# Designing a minibinder against a Tdi1 domain protein

The target is a Micrococcaceae protein containing a T6SS immunity protein Tdi1 domain, and the sequence here may be just one domain of it. The binder is a helical minibinder of 64 residues.

Target sequence: MTGITDFVPTGHMPQASIDKYAPLVPAELAVLWTSFGIGTFHKGYLRVVDPNDWSKLVDETYRGFNPLIPIMTTAMGDIIGWDGEMLLLLDYRHGLIRHVLTAKHFLRLIGEERYMEEDLFWSPYPEARERYGVPGPEQCFGYIPILGAGGPEKVENLQILDMHTHIEVIAALMGPLDRFVFHS

Starting binder: SLEDEIEKLKEEFRKSKDPREKVLLALMIMLLQAQMAGDPKKVENVRALYEADKEAFEEMEKEN

The predicted pose of the binder on its target:
Amino acid sequence: MTGITDFVPTGHMPQASIDKYAPLVPAELAVLWTSFGIGTFHKGYLRVVDPNDWSKLVDETYRGFNPLIPIMTTAMGDIIGWDGEMLLLLDYRHGLIRHVLTAKHFLRLIGEERYMEEDLFWSPYPEARERYGVPGPEQCFGYIPILGAGGPEKVENLQILDMHTHIEVIAALMGPLDRFVFHS
Amino acid sequence: SLEDEIEKLKEEFRKSKDPREKVLLALMIMLLQAQMAGDPKKVENVRALYEADKEAFEEMEKEN
Repeated sequence: MTGITDFVPTGHMPQASIDKYAPLVPAELAVLWTSFGIGTFHKGYLRVVDPNDWSKLVDETYRGFNPLIPIMTTAMGDIIGWDGEMLLLLDYRHGLIRHVLTAKHFLRLIGEERYMEEDLFWSPYPEARERYGVPGPEQCFGYIPILGAGGPEKVENLQILDMHTHIEVIAALMGPLDRFVFHS
Repeated sequence: SLEDEIEKLKEEFRKSKDPREKVLLALMIMLLQAQMAGDPKKVENVRALYEADKEAFEEMEKEN
């Protein structure tokens, strides 16, 4: 049924949050909250979140067509969310809004290495994880200095940082995300 | 006042053409805002990020 084989619970998903948000997303994505809850999977790269903890940050840093419901974060500082029609990845380190391949198959595909590499942009995480350890659920790897300030995009320049703070600095320098990428 | 200092830093940020200076100014503004809000966890997180960026910029200058 799902490609989630290594889920690690890290917190409690409030029933009030489930009641509020599950009707607003595809049933396939609501499984993350109703069957798994707050926690991590895929070697700590993907983290299931309570949208209430991240919606203010998204509202301040995302300028897409519709409000975005945050569903997951990545250990590389991305926010993955549902905009009412499609699953989007907020790539703050590069300043882009990326389309994630169909939400319908998401839970099955995350068990496949090709999908993680091509659709969820998980490189350079394996090397960073080996070198620095796994960031906590409210932390991420972030480039220091940020890429928008001329920082080199090298694993040796990653540090484990508070994710909200890191995204706020990126948005302060580069502005909120408003550029969609469908072709690289 | 902290409000006055924040406004001064915002003006410096707007005038700056140096992305490295702008990162440090943004972090200084965020630090004062967190202090005014009485949010010690955010103060700690912002201070840590400021020190990390400052150290990285200083190291880059030594290698040039």

The target's site includes a loop stretch from Ile144 to Gly150, strand residues Tyr143, Gln159, Leu161 and Asp162, and a helical surface from Thr165 to Leu173. All structures and binding outcomes here come from computer models, and none is measured. Each variant is compared with the parent sequence, meaning the best design so far, and every change is in the binder.

Variant 1. Met30→Ile alters a residue resting on target Glu168 and Val169, and Asn45→Tyr one that hydrogen-bonds to target Asp162. Any binding benefit from the pair? Prediction: none, it's a liability. Ile30 keeps the same partners, while Tyr45 bonds to the backbone of target Asp162 and reaches Thr165. Binder Leu49 loses its contacts with target Leu161, Thr165 and Val169, perhaps because the nearby ring holds it away.

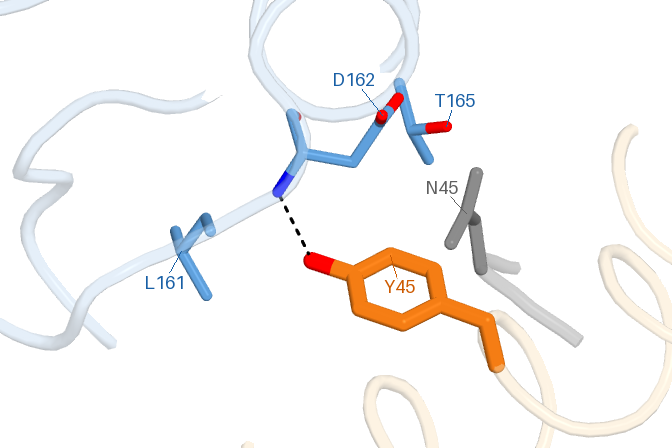
Binder Asn45→Tyr beside target Leu161, Asp162 and Thr165, with the old side chain gray, the new one orange and target residues blue. Throughout, dashed lines are the polar contacts of just the one model drawn; only those that persist from model to model count as bonds in the text.

Variant 2. Lys41→Arg changes a salt-bridge partner of target Glu138, and Ala56→Ile enlarges a residue lying against target Ile144 and Pro145. Is this binder weaker or stronger? Prediction: weaker. Both new residues keep the old partners, so the contacts don't explain the loss.

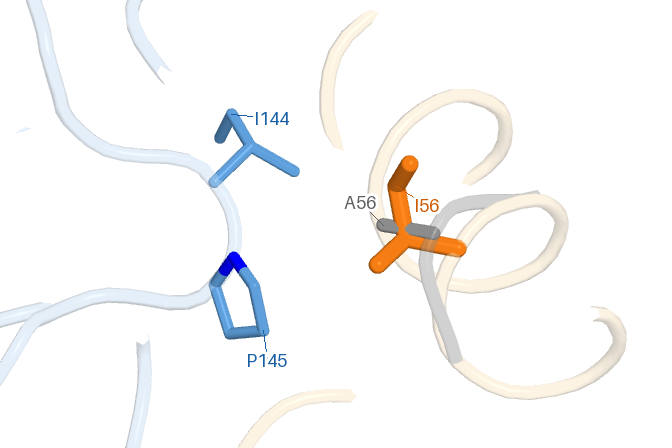
Binder Ala56→Ile beside target Ile144 and Pro145.

Variant 3. Lys42→Tyr replaces a lysine salt-bridged to target Glu168, and Ala56→Met lengthens the side chain at target Ile144 and Pro145. Gain, loss or no change? Prediction: a large loss. The binder can't be placed reliably, leaving no new contacts to read. Losing the charge pair or crowding the target's loop could be responsible.

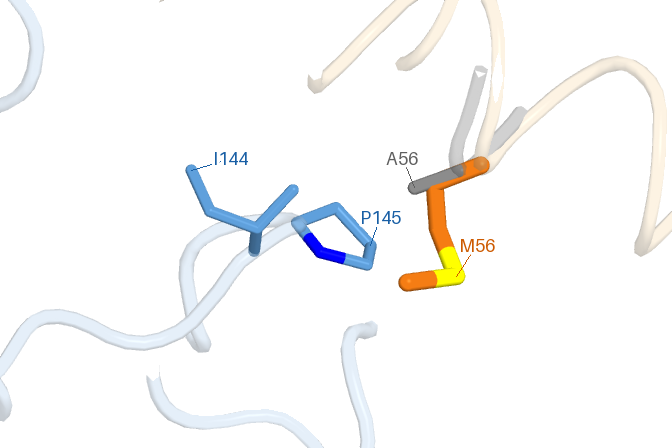
Binder Ala56→Met beside target Ile144 and Pro145.

Variant 4. Phe13→Tyr modifies a ring that grazes target Ala172, and Asn45→Met replaces the amide bonded to target Asp162. Is the pair affinity-enhancing, affinity-reducing or neutral? Prediction: strongly affinity-reducing. No dependable bound structure emerges. Methionine can't reproduce the amide's hydrogen bonding, a plausible cost, though Tyr13 may contribute too.

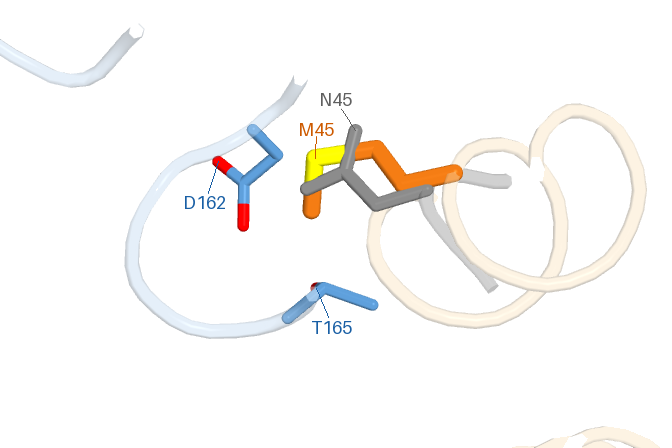
Binder Asn45→Met beside target Asp162 and Thr165.

Variant 5. This one combines Met30→Tyr, Lys42→Ser and Leu49→Met. In the parent sequence, Met30 touches target Glu168 and Val169, Lys42 pairs with that same glutamate, and Leu49 sits against target Leu161, Thr165 and Val169. Does the variant bind worse? Prediction: yes, far worse. Its position on the target is uncertain. Disturbing three contacts with the target's helix at once may be too much.

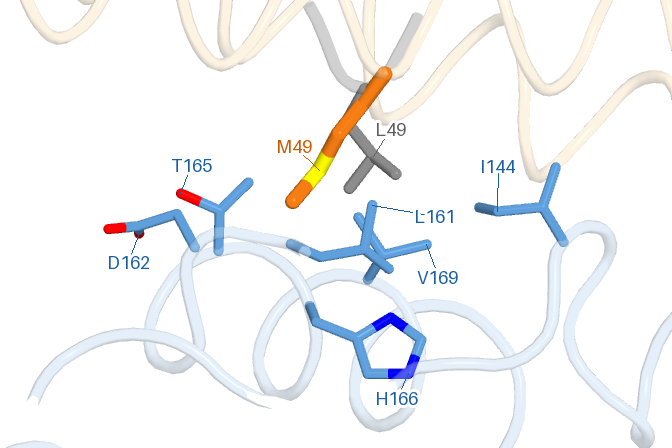
Binder Leu49→Met among target Leu161, Thr165, His166 and Val169.

Variant 6. Pro19→Trp and Met60→Ile alter residues that touch target Ala149 and Pro145, respectively. Does binding benefit? Prediction: no, the pair is a major liability. Trp19 reaches both of those residues, but Ile60 makes no lasting contact. Binder Lys22, Val23 and Ala56 lose target Leu173, Ile146 and Pro145, respectively, while binder Phe13 and Ala26 pick up target Leu173. The bulky indole may be shifting the fit.

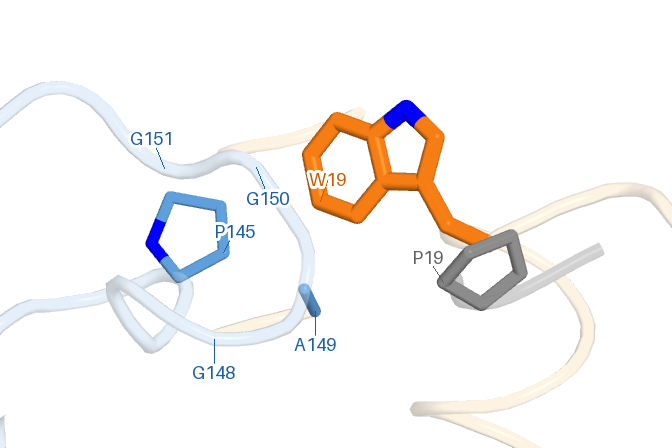
Binder Pro19→Trp beside target Pro145, Gly148, Ala149 and Gly150.

Variant 7. The changes are Glu12→Gln, Arg20→Lys and Asp53→Tyr. Glu12 has no regular partner on the target, Arg20 brushes target Ala149, and Asp53 lies against target Ile144. Weaker or stronger? Prediction: stronger, and all three changes enter the parent sequence. Tyr53 covers target Ile144 and Pro145 and hydrogen-bonds to the backbone of Ile146, although binder Val23 loses touch with that residue. Gln12 and Lys20 make no lasting contact, so replacing a charge beside the hydrophobic loop is a likely reason, though it isn't tested alone.

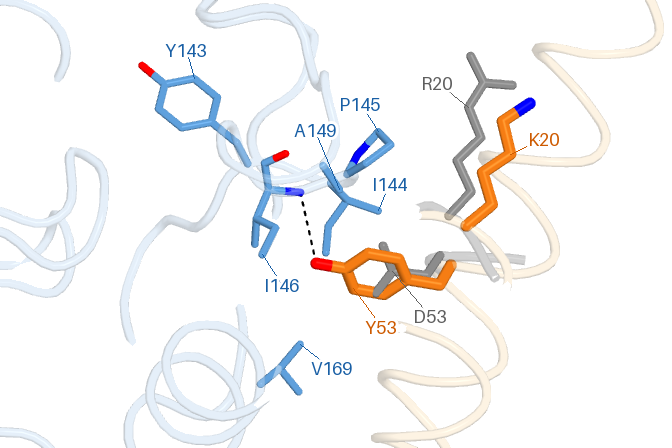
Binder Asp53→Tyr and Arg20→Lys with target Ile144, Pro145, Ile146 and Ala149.

Variant 8. Lys42→Tyr replaces the partner of target Glu168, Ala52→Trp enlarges a residue skimming target Ile144 and Gln159, and Tyr53→Phe takes the hydroxyl from the residue bonded to target Ile146. Gain, loss or no change? Prediction: a large loss. The modelled complex is unreliable. Two polar interactions are probably gone and much bulk is added, but these effects can't be separated.

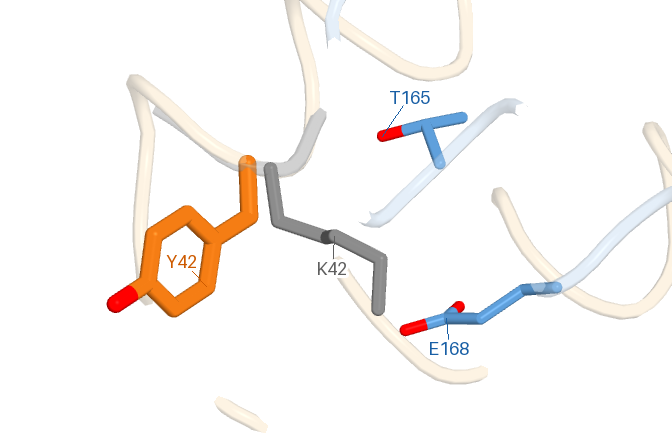
Binder Lys42→Tyr, overlaid on the earlier design's pose, with target Thr165 and Glu168.

Variant 9. Pro40→Thr and Val43→Ile affect third-helix residues with no persistent target contact. Do they enhance affinity, reduce it or leave it alone? Prediction: roughly affinity-neutral, so the parent sequence stays. Neither new residue engages the target, which probably explains the result.

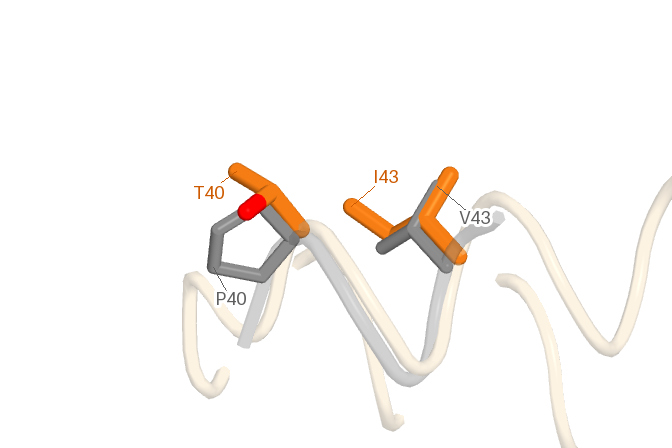
Binder Pro40→Thr and Val43→Ile, with no target residue near enough to draw.

Variant 10. Lys20→Gly removes a side chain with no firm target contact, and Tyr53→Gln replaces the ring at target Ile144, Pro145 and Ile146. Is this variant worse at binding than the parent sequence? Prediction: no, it is better, and both changes carry forward. Gln53 touches target Ile144 without the backbone hydrogen bond, and Gly20 grazes target Ala149. Binder Val23 regains target Ile146, and binder Phe57 reaches target Ala149. The smaller residues may let the loop settle more snugly.

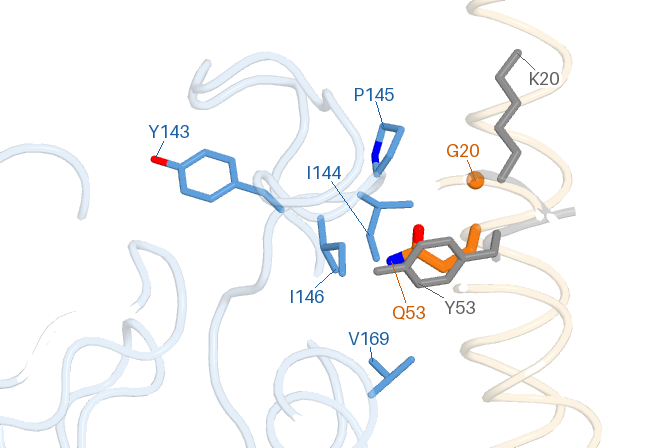
Binder Tyr53→Gln and Lys20→Gly with target Tyr143, Ile144, Pro145 and Ile146.

Variant 11. Leu27→Phe enlarges a residue resting on target Val169, and Asn45→Gly removes the side chain at target Asp162. Any binding benefit here? Prediction: none, it's a serious liability. The binder sits differently, with Phe27 on target Leu173 and Gly45 just reaching target Pro145. Extra bulk, a lost hydrogen bond or glycine's tendency to loosen helices could each upset the original arrangement.

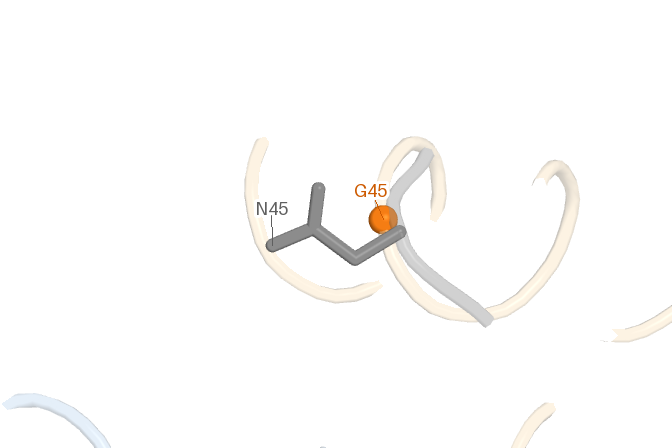
Binder Asn45→Gly, with the old binder overlaid on the variant's pose and no target residue near enough to draw.

Variant 12. Asn45→Asp puts an acid at the contact with target Asp162, and Leu49→Glu puts another where leucine meets target Leu161, Thr165 and Val169. Is the binder weaker or stronger? Prediction: stronger, and both changes join the parent sequence. Glu49 lies against target Leu161 and Val169 and hydrogen-bonds to His166. Binder Ala52 now rests on target Ile144, and binder Gln53 bonds to the target's Ile146 backbone. These gains may outweigh any repulsion between Asp45 and target Asp162, which stay in contact.

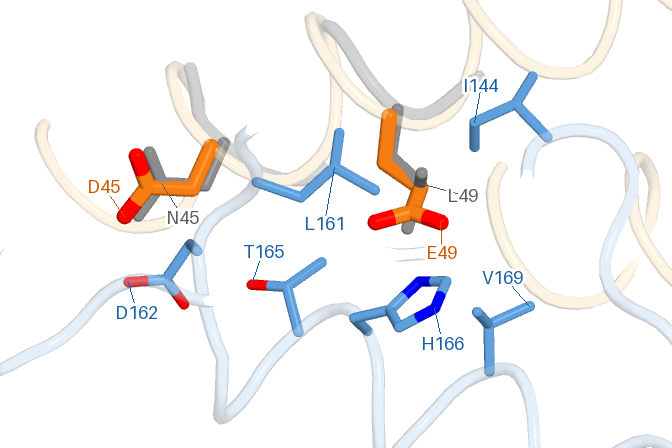
Binder Leu49→Glu and Asn45→Asp with target Leu161, Asp162, His166 and Val169.

Variant 13. Met36→Leu and Ala48→His change two residues that don't consistently reach the target. Gain, loss or no change? Prediction: essentially no change, and neither is kept. Leu36 stays out of the interface, while His48 skims target Gln159, Ile160 and Leu161, probably too lightly to matter.

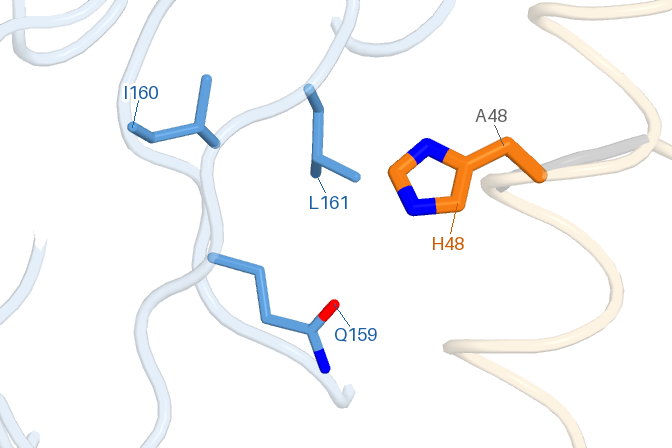
Binder Ala48→His beside target Gln159, Ile160 and Leu161.

Variant 14. Ala52→Leu and Gln53→His alter two residues on target Ile144, the second also bonded to the target's Ile146 backbone. Affinity-enhancing, affinity-reducing or neutral? Prediction: about neutral, so the parent sequence stands. Leu52 adds target Gln159, and His53 keeps the backbone bond while touching target Pro145. Binder Lys42 gains target Thr165, but binder Glu49 loses target Leu161, so the differences may cancel.

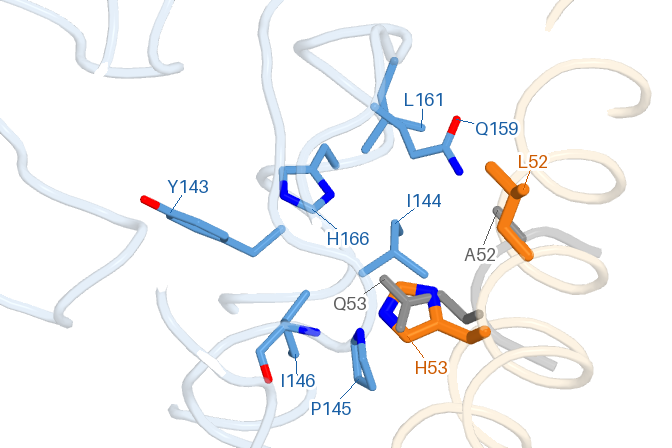
Binder Gln53→His and Ala52→Leu with target Ile144, Pro145, Ile146 and Gln159.

Variant 15. Glu11→Ala changes a residue with no stable target contact, and Ala52→Leu again enlarges the alanine on target Ile144. Does this variant bind worse? Prediction: no, it is about equivalent, and it isn't carried forward. Ala11 remains uninvolved, and Leu52 again adds target Gln159, a contact that seems to be worth little.

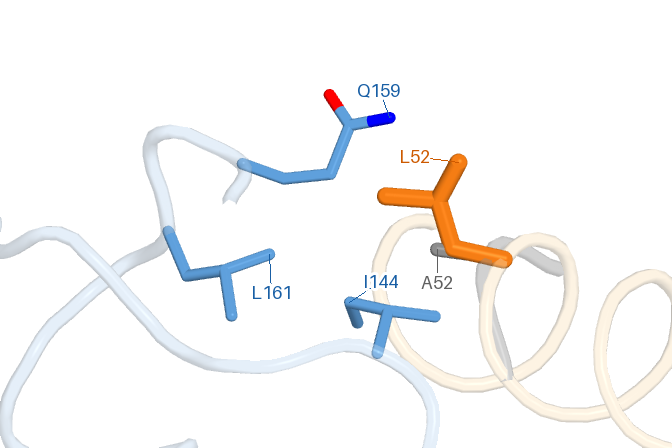
Binder Ala52→Leu beside target Ile144, Gln159 and Leu161.

The best design overall is variant 12, which differs from the start by Glu12→Gln, Arg20→Gly, Asn45→Asp, Leu49→Glu and Asp53→Gln. It is predicted to bind far better than the starting binder, and its interface is modelled with confidence.

Final binder: SLEDEIEKLKEQFRKSKDPGEKVLLALMIMLLQAQMAGDPKKVEDVRAEYEAQKEAFEEMEKEN

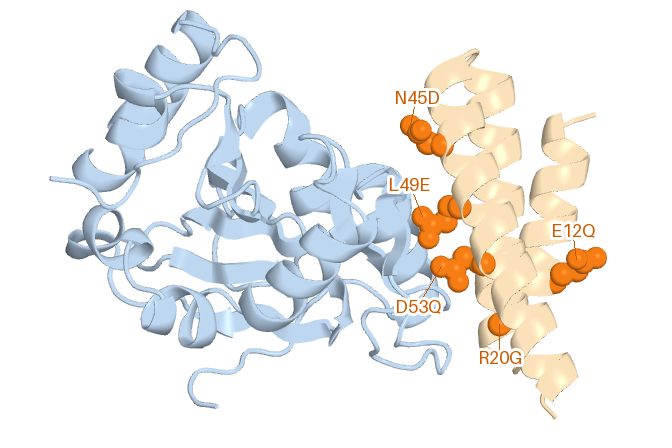
The final complex, with the target pale blue, the binder pale orange and side chains that differ from the start as orange spheres.

So what does this target want? The predictions favor nonpolar cover for its loop, from binder Pro19, Val23, Ala52, Ala56, Phe57 and Met60. Beside these, binder position 53 seems to suit an uncharged hydrogen-bonding residue, such as glutamine or histidine, that can reach the target's Ile146 backbone. Along the target's helix, the predictions favor packing from binder Lys22, Val23, Leu27, Met30 and Val46, a lysine at 42 for target Glu168, and a glutamate at 49 for target His166. A short polar residue at binder position 45 faces target Asp162, though aspartate there is tested only together with Glu49.

The predictions disfavor variants that remove binder Lys42, put tyrosine, methionine or glycine at 45, replace Met30 or Met60, or add bulk at 19, 27 or 56. Each of those changes comes with others, so treat them as cautions about combinations, with no single change shown to be the cause.